The target is a WD-like domain-containing protein from Mycena: MRVPATPPQIICQELVNNLAANPRNNVGDLPRAVCLGQSRNECCVSWSAGVGNIPQGDLSSAASQVLGGCTEGLVVSGLARNVQLGGKCVTECLSNRVDGCS

The starting design is a 92-residue minibinder: QGHFPPGSDDPAFALRVIARLLERAIDDPRVELTFTFRGDRVSVIERRGGVALEISVRSPRAARLARRFARARSPAERRAVLAEFRRVVAEQ

Computed backbone of the complex, before any changes:
Amino acid sequence: MRVPATPPQIICQELVNNLAANPRNNVGDLPRAVCLGQSRNECCVSWSAGVGNIPQGDLSSAASQVLGGCTEGLVVSGLARNVQLGGKCVTECLSNRVDGCS
Amino acid sequence: QGHFPPGSDDPAFALRVIARLLERAIDDPRVELTFTFRGDRVSVIERRGGVALEISVRSPRAARLARRFARARSPAERRAVLAEFRRVVAEQ
Repeated sequence: MRVPATPPQIICQELVNNLAANPRNNVGDLPRAVCLGQSRNECCVSWSAGVGNIPQGDLSSAASQVLGGCTEGLVVSGLARNVQLGGKCVTECLSNRVDGCS
Repeated sequence: QGHFPPGSDDPAFALRVIARLLERAIDDPRVELTFTFRGDRVSVIERRGGVALEISVRSPRAARLARRFARARSPAERRAVLAEFRRVVAEQ
């Protein structure tokens, strides 16, 4: 039995809000993810390839679109393709795993 | 272990989201869905806000129904497919 990949919507909304509220904070590729929450209630924004150091605000638009489009009930999971990060076109994923786009 | 997109670990969730997307595409002509298939796996892609949102599921019945939805030429045909799709959802 595999662990569900559907984090709580409310935790994911908080993460997206934090990315937008502190948009100049840099994130890097080790790991290619930013997460919020603990243990069984973790939400992660992840991306499919290395983009270097980027301002975390660059993650917020696609993550917000996934949150709005791929939520069902109290949980969310999904991805956005064709996201521009660090001058590259990558996939951005919303899941309960650091390696959610792997 | 493969490279599954988020939502593929919970087929009931994926099917519910896909059913909602099909319904939105029937109700709103601005909604554009693209379907890709790999065997019994179907990915449903909605273009939104300059990006392509994707959810996928491995389900032979869902893949067949999505192919019919993609080929449908009328809203009535699409609604018939959606009704069948909703029965697949209910069986989860």

The binder's third strand pairs with the target backbone at Leu79 and Arg81. Its first helix lies against the target stretch from Gly69 to Ser77, and its N-terminal loop reaches toward target Cys93, Ser95 and Arg97. All structures and binding outcomes here are computed, not measured. Each variant is compared with the baseline, the best design so far.

## Variant 1: D9N+E54H

If D9N+E54H is introduced, the predicted verdict for binding is impairment. Binder Asp9, in the loop, forms a salt bridge with target Arg97, and Glu54, on the third strand, forms another with target Arg81. Removing both negative charges plausibly costs these attractions, but the variant cannot be placed reliably, and neither replacement can be singled out.

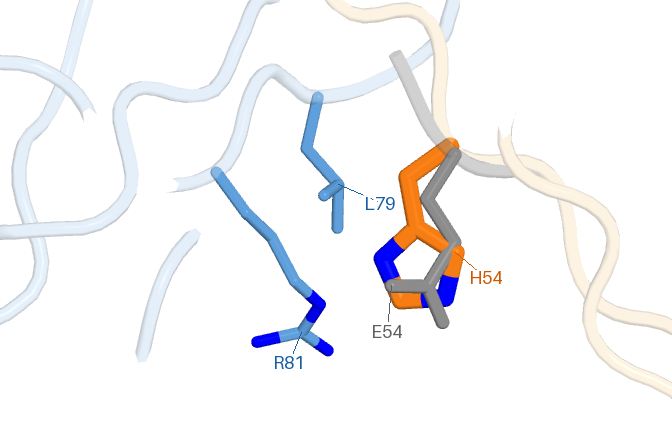
E54H laid onto the earlier pose, with the old side chain gray, the new one orange, and target Leu79 and Arg81 blue. The close-ups each come from a single predicted structure, whose polar contacts are dashed; a bond that most other predictions lack is treated as absent in the text.

## Variant 2: F13R

Assuming the binder acquires F13R, the complex is predicted to be less stable. Phe13, on the binder's first helix, nestles among target Thr6, Glu72, Val75, Val76 and Ser77. Arginine yields no dependable pose, and its charge probably suits this partly nonpolar patch poorly.

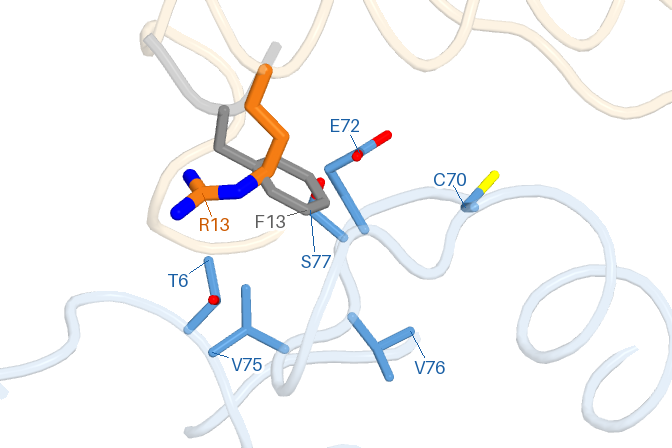
F13R among target Thr6, Cys70, Glu72, Val75, Val76 and Ser77.

## Variant 3: V51G

In the event of V51G, predicted affinity stays about the same, and the baseline stands. Val51, on the binder's third strand, rests against target Gln65, Ala80 and Val83, whereas glycine holds no consistent contact. The binder also docks differently, which may offset the lost packing.

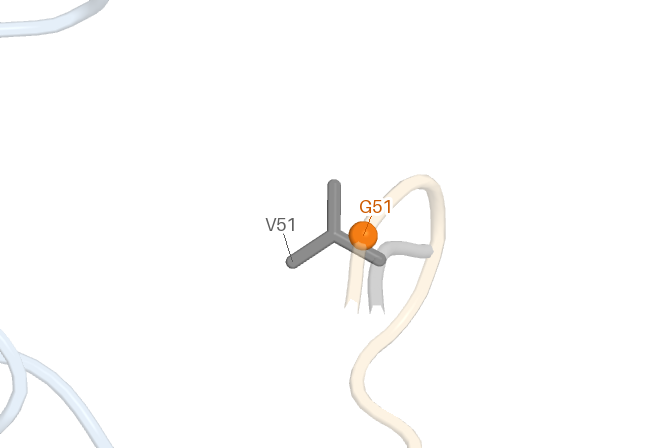
V51G, with the old binder laid onto the new pose.

## Variant 4: R16G+A52D

Once R16G+A52D is introduced, the design becomes a far tighter binder in the model, and the new baseline. Helix residue Arg16 leans on target Glu72, which glycine only grazes. Binder Asp52 keeps alanine's backbone hydrogen bond to target Arg81 and may add charge attraction. Yet binder Asp9 loses its salt bridge and Arg20 its bond to target Gly69, so the contacts do not explain the gain.

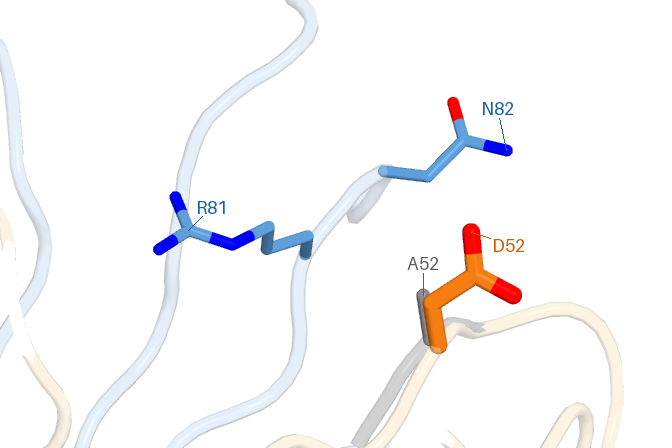
A52D beside target Arg81 and Asn82.

## Variant 5: F13M+L53A

If F13M+L53A is introduced, the prediction is severe impairment, with no reliable pose. The binder gives up both the Phe13 ring and the Leu53 side chain, which extends from the third strand to target Gln65, Val66 and Ala80. Reduced nonpolar packing is the likely cause, though each replacement's share is unknown.

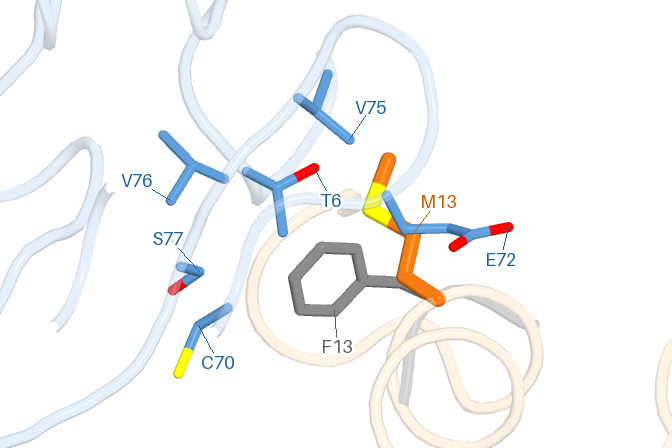
F13M laid onto the earlier pose, near target Thr6, Glu72, Val75, Val76 and Ser77.

## Variant 6: P5A+I55M

Assuming the binder acquires P5A+I55M, the modelled complex is more stable, and both replacements carry forward. Alanine preserves proline's loop contact with target Leu79, while methionine, on the third strand, brushes target Gly78 as well as Ser77. Elsewhere, binder Arg24 now lies against target Gly69 and hydrogen-bonds to its backbone, so the benefit may be indirect.

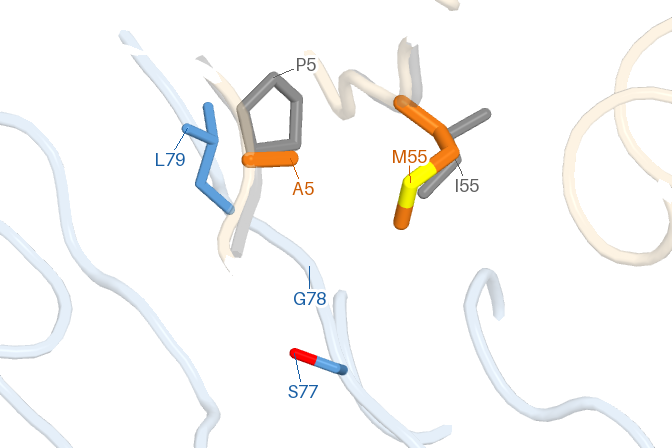
P5A+I55M with target Ser77, Gly78 and Leu79.

## Variant 7: D9W

In the event of D9W, affinity is expected to increase, and the baseline takes up the tryptophan. Binder Asp9 by now only skims the target. Trp9 hydrogen-bonds to target Ser77 and covers Gly78 and Leu79, as suits a broad ring bearing a donor group. This apparently outweighs the packing that binder Ala5 and Pro6 lose as the pose shifts.

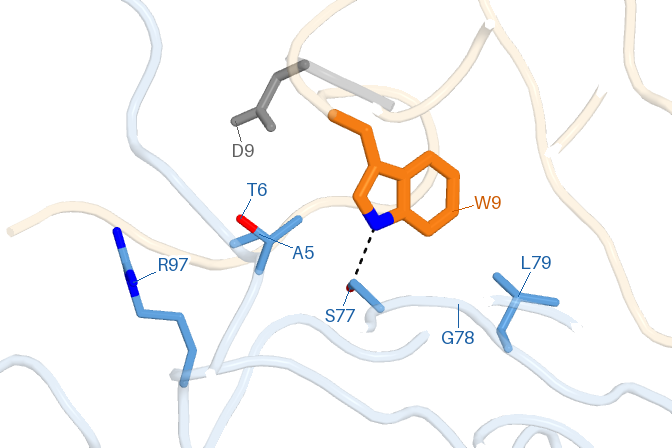
D9W with target Ala5, Thr6, Ser77, Gly78, Leu79 and Arg97.

## Variant 8: G2R+E54R

Once G2R+E54R is introduced, the design is predicted to bind far more weakly, and its placement is uncertain. In the baseline, binder Gly2 makes a backbone hydrogen bond to target Arg97, and Glu54 pairs with target Arg81. Reversing the glutamate's charge probably creates repulsion, but losing the loop glycine could also be costly.

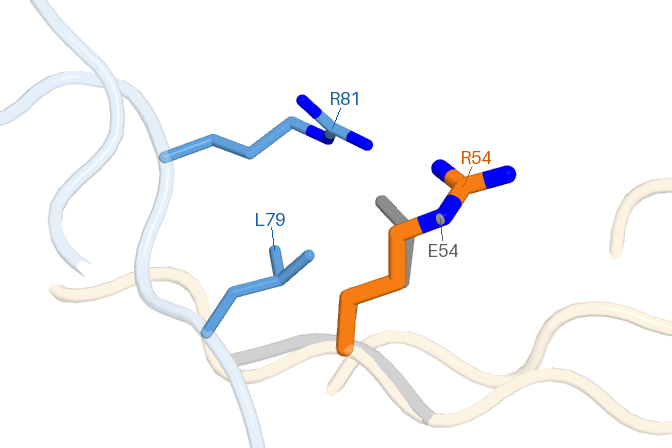
E54R laid onto the earlier pose, beside target Leu79 and Arg81.

## Variant 9: G2L

If G2L is introduced, the computed verdict is a large impairment. The backbone bond to target Arg97 disappears, leaving leucine in faint contact with target Val3, Ala5 and Arg97. The loop may need glycine's small size or backbone freedom, which would also fit the result with G2R+E54R.

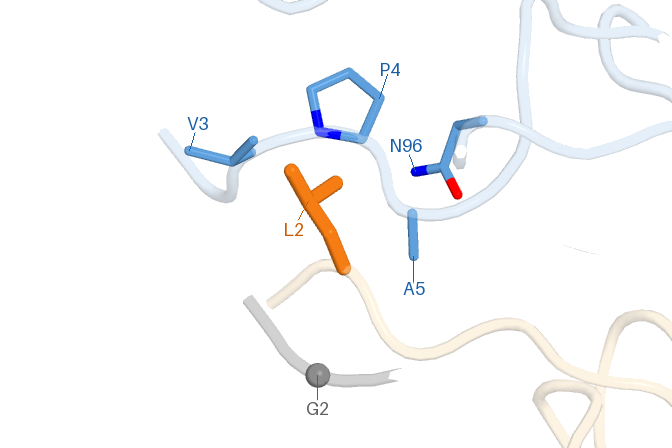
G2L, with the old binder laid onto the new pose, near target Val3, Pro4, Ala5 and Asn96.

## Variant 10: A5Q+L21K

Assuming the binder acquires A5Q+L21K, the complex is expected to be more stable, and this becomes the baseline. On the binder's first helix, Leu21 hardly reaches target Gly69, whereas lysine's amine can donate a hydrogen bond to that backbone. Binder Gln5 has no lasting contact, but neighboring Phe4 gains a backbone bond with target Asp99. Either replacement could contribute.

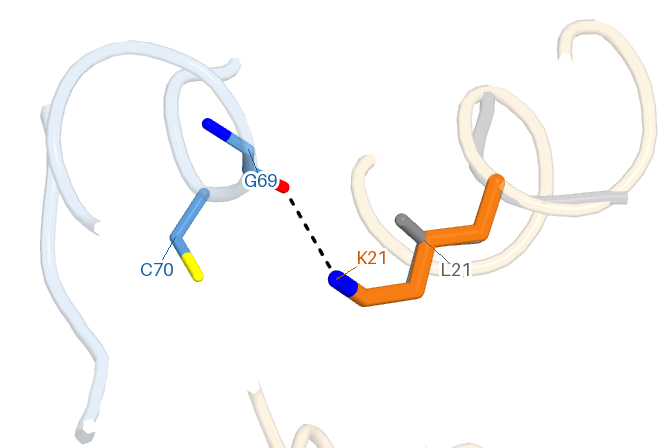
L21K beside target Gly69 and Cys70.

## Variant 11: F4S+W9L

In the event of F4S+W9L, predicted affinity decreases. Binder Phe4 sits among target Ala5, Cys93, Ser95, Arg97 and Gly100, while serine offers only a hydrogen bond to Arg97. Leucine cannot reproduce tryptophan's bond to target Ser77, and binder Gly2, His3 and Glu54 also lose contacts. Removing both rings seems to loosen the loop.

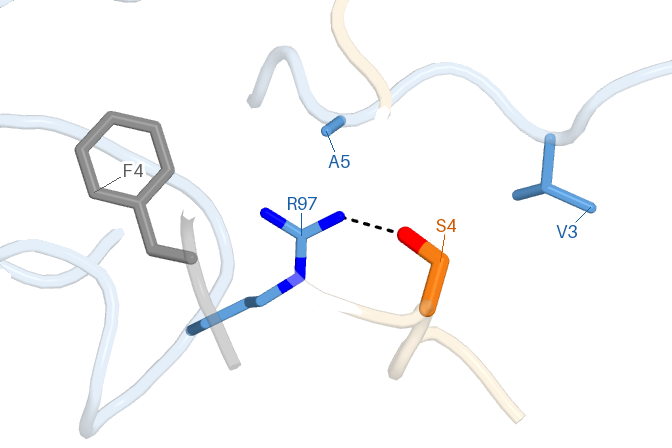
F4S, with the old binder laid onto the new pose, near target Val3, Ala5 and Arg97.

## Variant 12: W9D

Once W9D is introduced, the design becomes a weaker binder in the model. Aspartate abandons target Ser77 and Gly78 and merely grazes Arg97, without restoring the original salt bridge. Binder Pro6 regains packing, but Gly2, His3 and Phe4 lose contacts. This reversal supports a contribution from tryptophan itself.

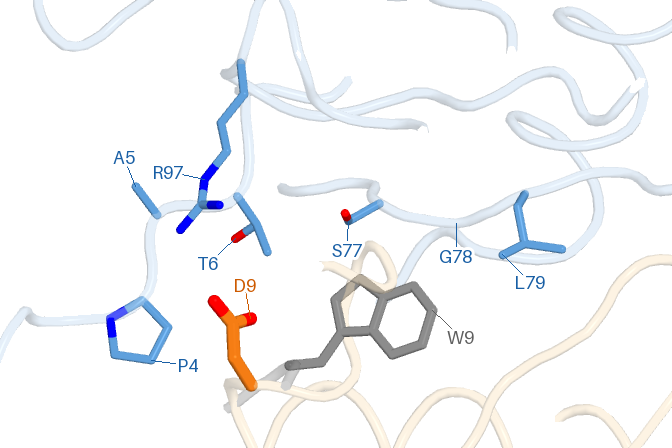
W9D with target residues including Ser77, Gly78, Leu79 and Arg97.

## Variant 13: F13I

If F13I is introduced, binding is predicted to be greatly impaired. Isoleucine still meets target Thr6 and Val75 but no longer Glu72, Val76 or Ser77, and the binder's N-terminal loop loses contacts too. Hydrophobicity alone appears insufficient, since a short, branched side chain lacks the ring's reach.

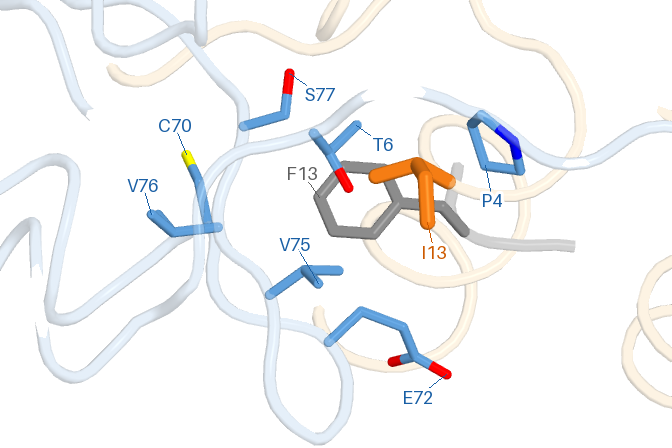
F13I among target Pro4, Thr6, Cys70, Glu72, Val75, Val76 and Ser77.

## Variant 14: R48A+L53V

Assuming the binder acquires R48A+L53V, the modelled complex is about as stable as before, and the baseline stands. Arg48, on the binder's second strand, hydrogen-bonds to target Gln65 and reaches Gly68, while alanine scarcely meets Gln65. Binder Val53 keeps target Gln65 but loses Val66 and Ala80, and some loop contacts lapse. New packing of binder Met55 against target Cys70 may compensate.

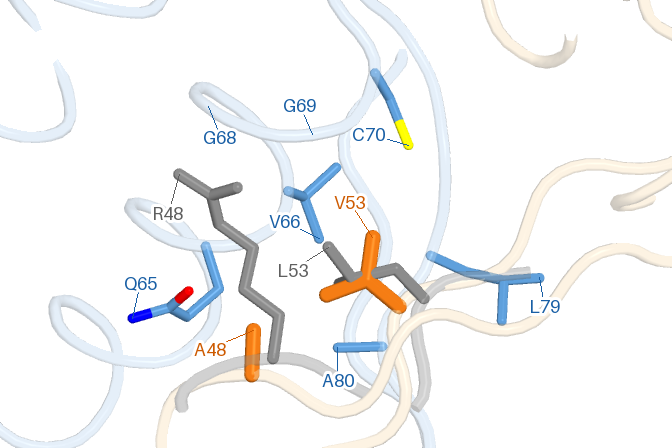
R48A+L53V with target residues including Gln65, Val66, Gly68, Cys70 and Ala80.

## Variant 15: R20F+D52E

In the event of R20F+D52E, affinity is expected to fall sharply. The binder's helix trades the Arg20 salt bridge with target Glu72 for a glancing contact with Gly68. The longer Glu52 keeps the backbone pairing with target Arg81 but misses aspartate's hydrogen bond to Asn82. Binder Phe4 and Arg24 lose hydrogen bonds as well, so the cost may be spread over several polar links.

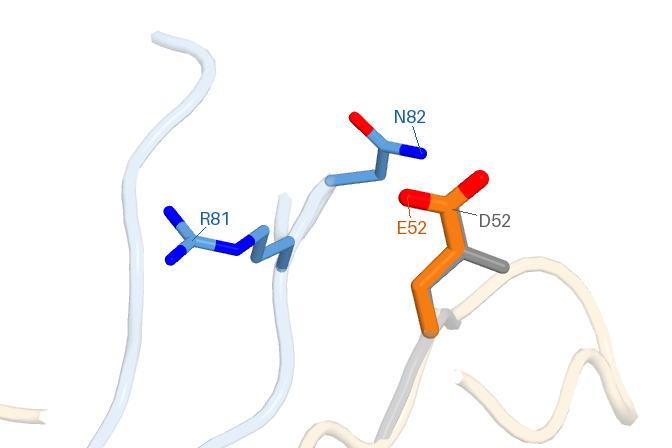
D52E beside target Arg81 and Asn82.

## Variant 16: V51K+M55K

Once V51K+M55K is introduced, the design becomes a far weaker binder by prediction, with no trustworthy pose. Binder Val51 faces target Gln65, Ala80 and Val83, while Met55 lightly meets target Ser77 and Gly78. Since V51G is tolerated in the starting design, added charge or bulk on this strand is a likelier cause than the loss of valine alone.

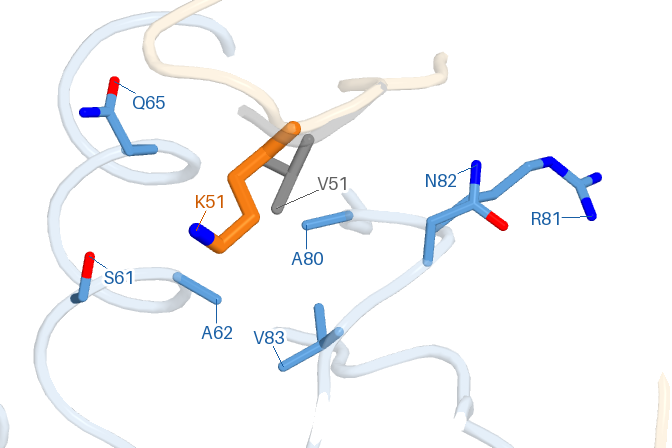
V51K laid onto the earlier pose, near target Gln65, Ala80, Arg81 and Val83.

## The final design

The best design is variant 10, which carries P5Q+D9W+R16G+L21K+A52D+I55M relative to the start. It is predicted to bind far better than the starting design, through a confidently modelled interface.

Its sequence is: QGHFQPGSWDPAFALGVIARKLERAIDDPRVELTFTFRGDRVSVIERRGGVDLEMSVRSPRAARLARRFARARSPAERRAVLAEFRRVVAEQ

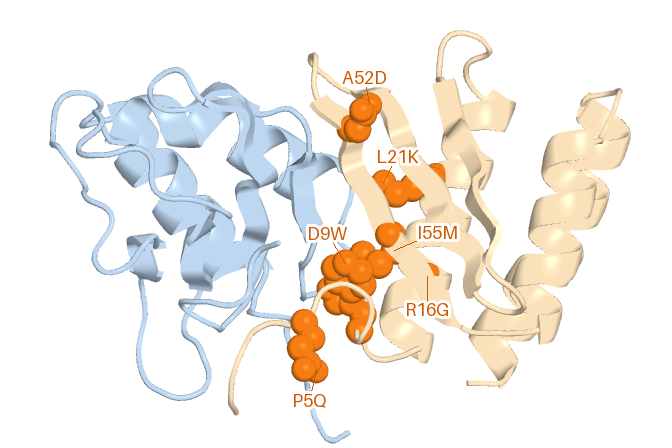
The final complex, with the target pale blue, the binder pale orange, and side chains that differ from the start as orange spheres.

The predictions favor aromatic side chains on the binder's helix and loop: Phe13 against target Val75 to Ser77, and Trp9 at target Ser77 and Gly78. Single replacements support both, along with binder Gly2 beside target Arg97. Binder Phe4 also looks valuable, although it is changed only in a pair.

The polar preferences rest on paired replacements and are less certain. The favored binder offers Arg20 to target Glu72, and the donors Lys21 and Arg24 to the target Gly69 backbone. Its third strand keeps the backbone pairing, with acidic Asp52 and Glu54 meeting target Asn82 and Arg81, and nonpolar residues at positions 51, 53 and 55. Some trimming at binder positions 48, 51 and 53 is tolerated without benefit. The predictions argue against adding positive charge to the third strand, enlarging Gly2, or exchanging the rings at positions 9 and 13 for charged or aliphatic side chains.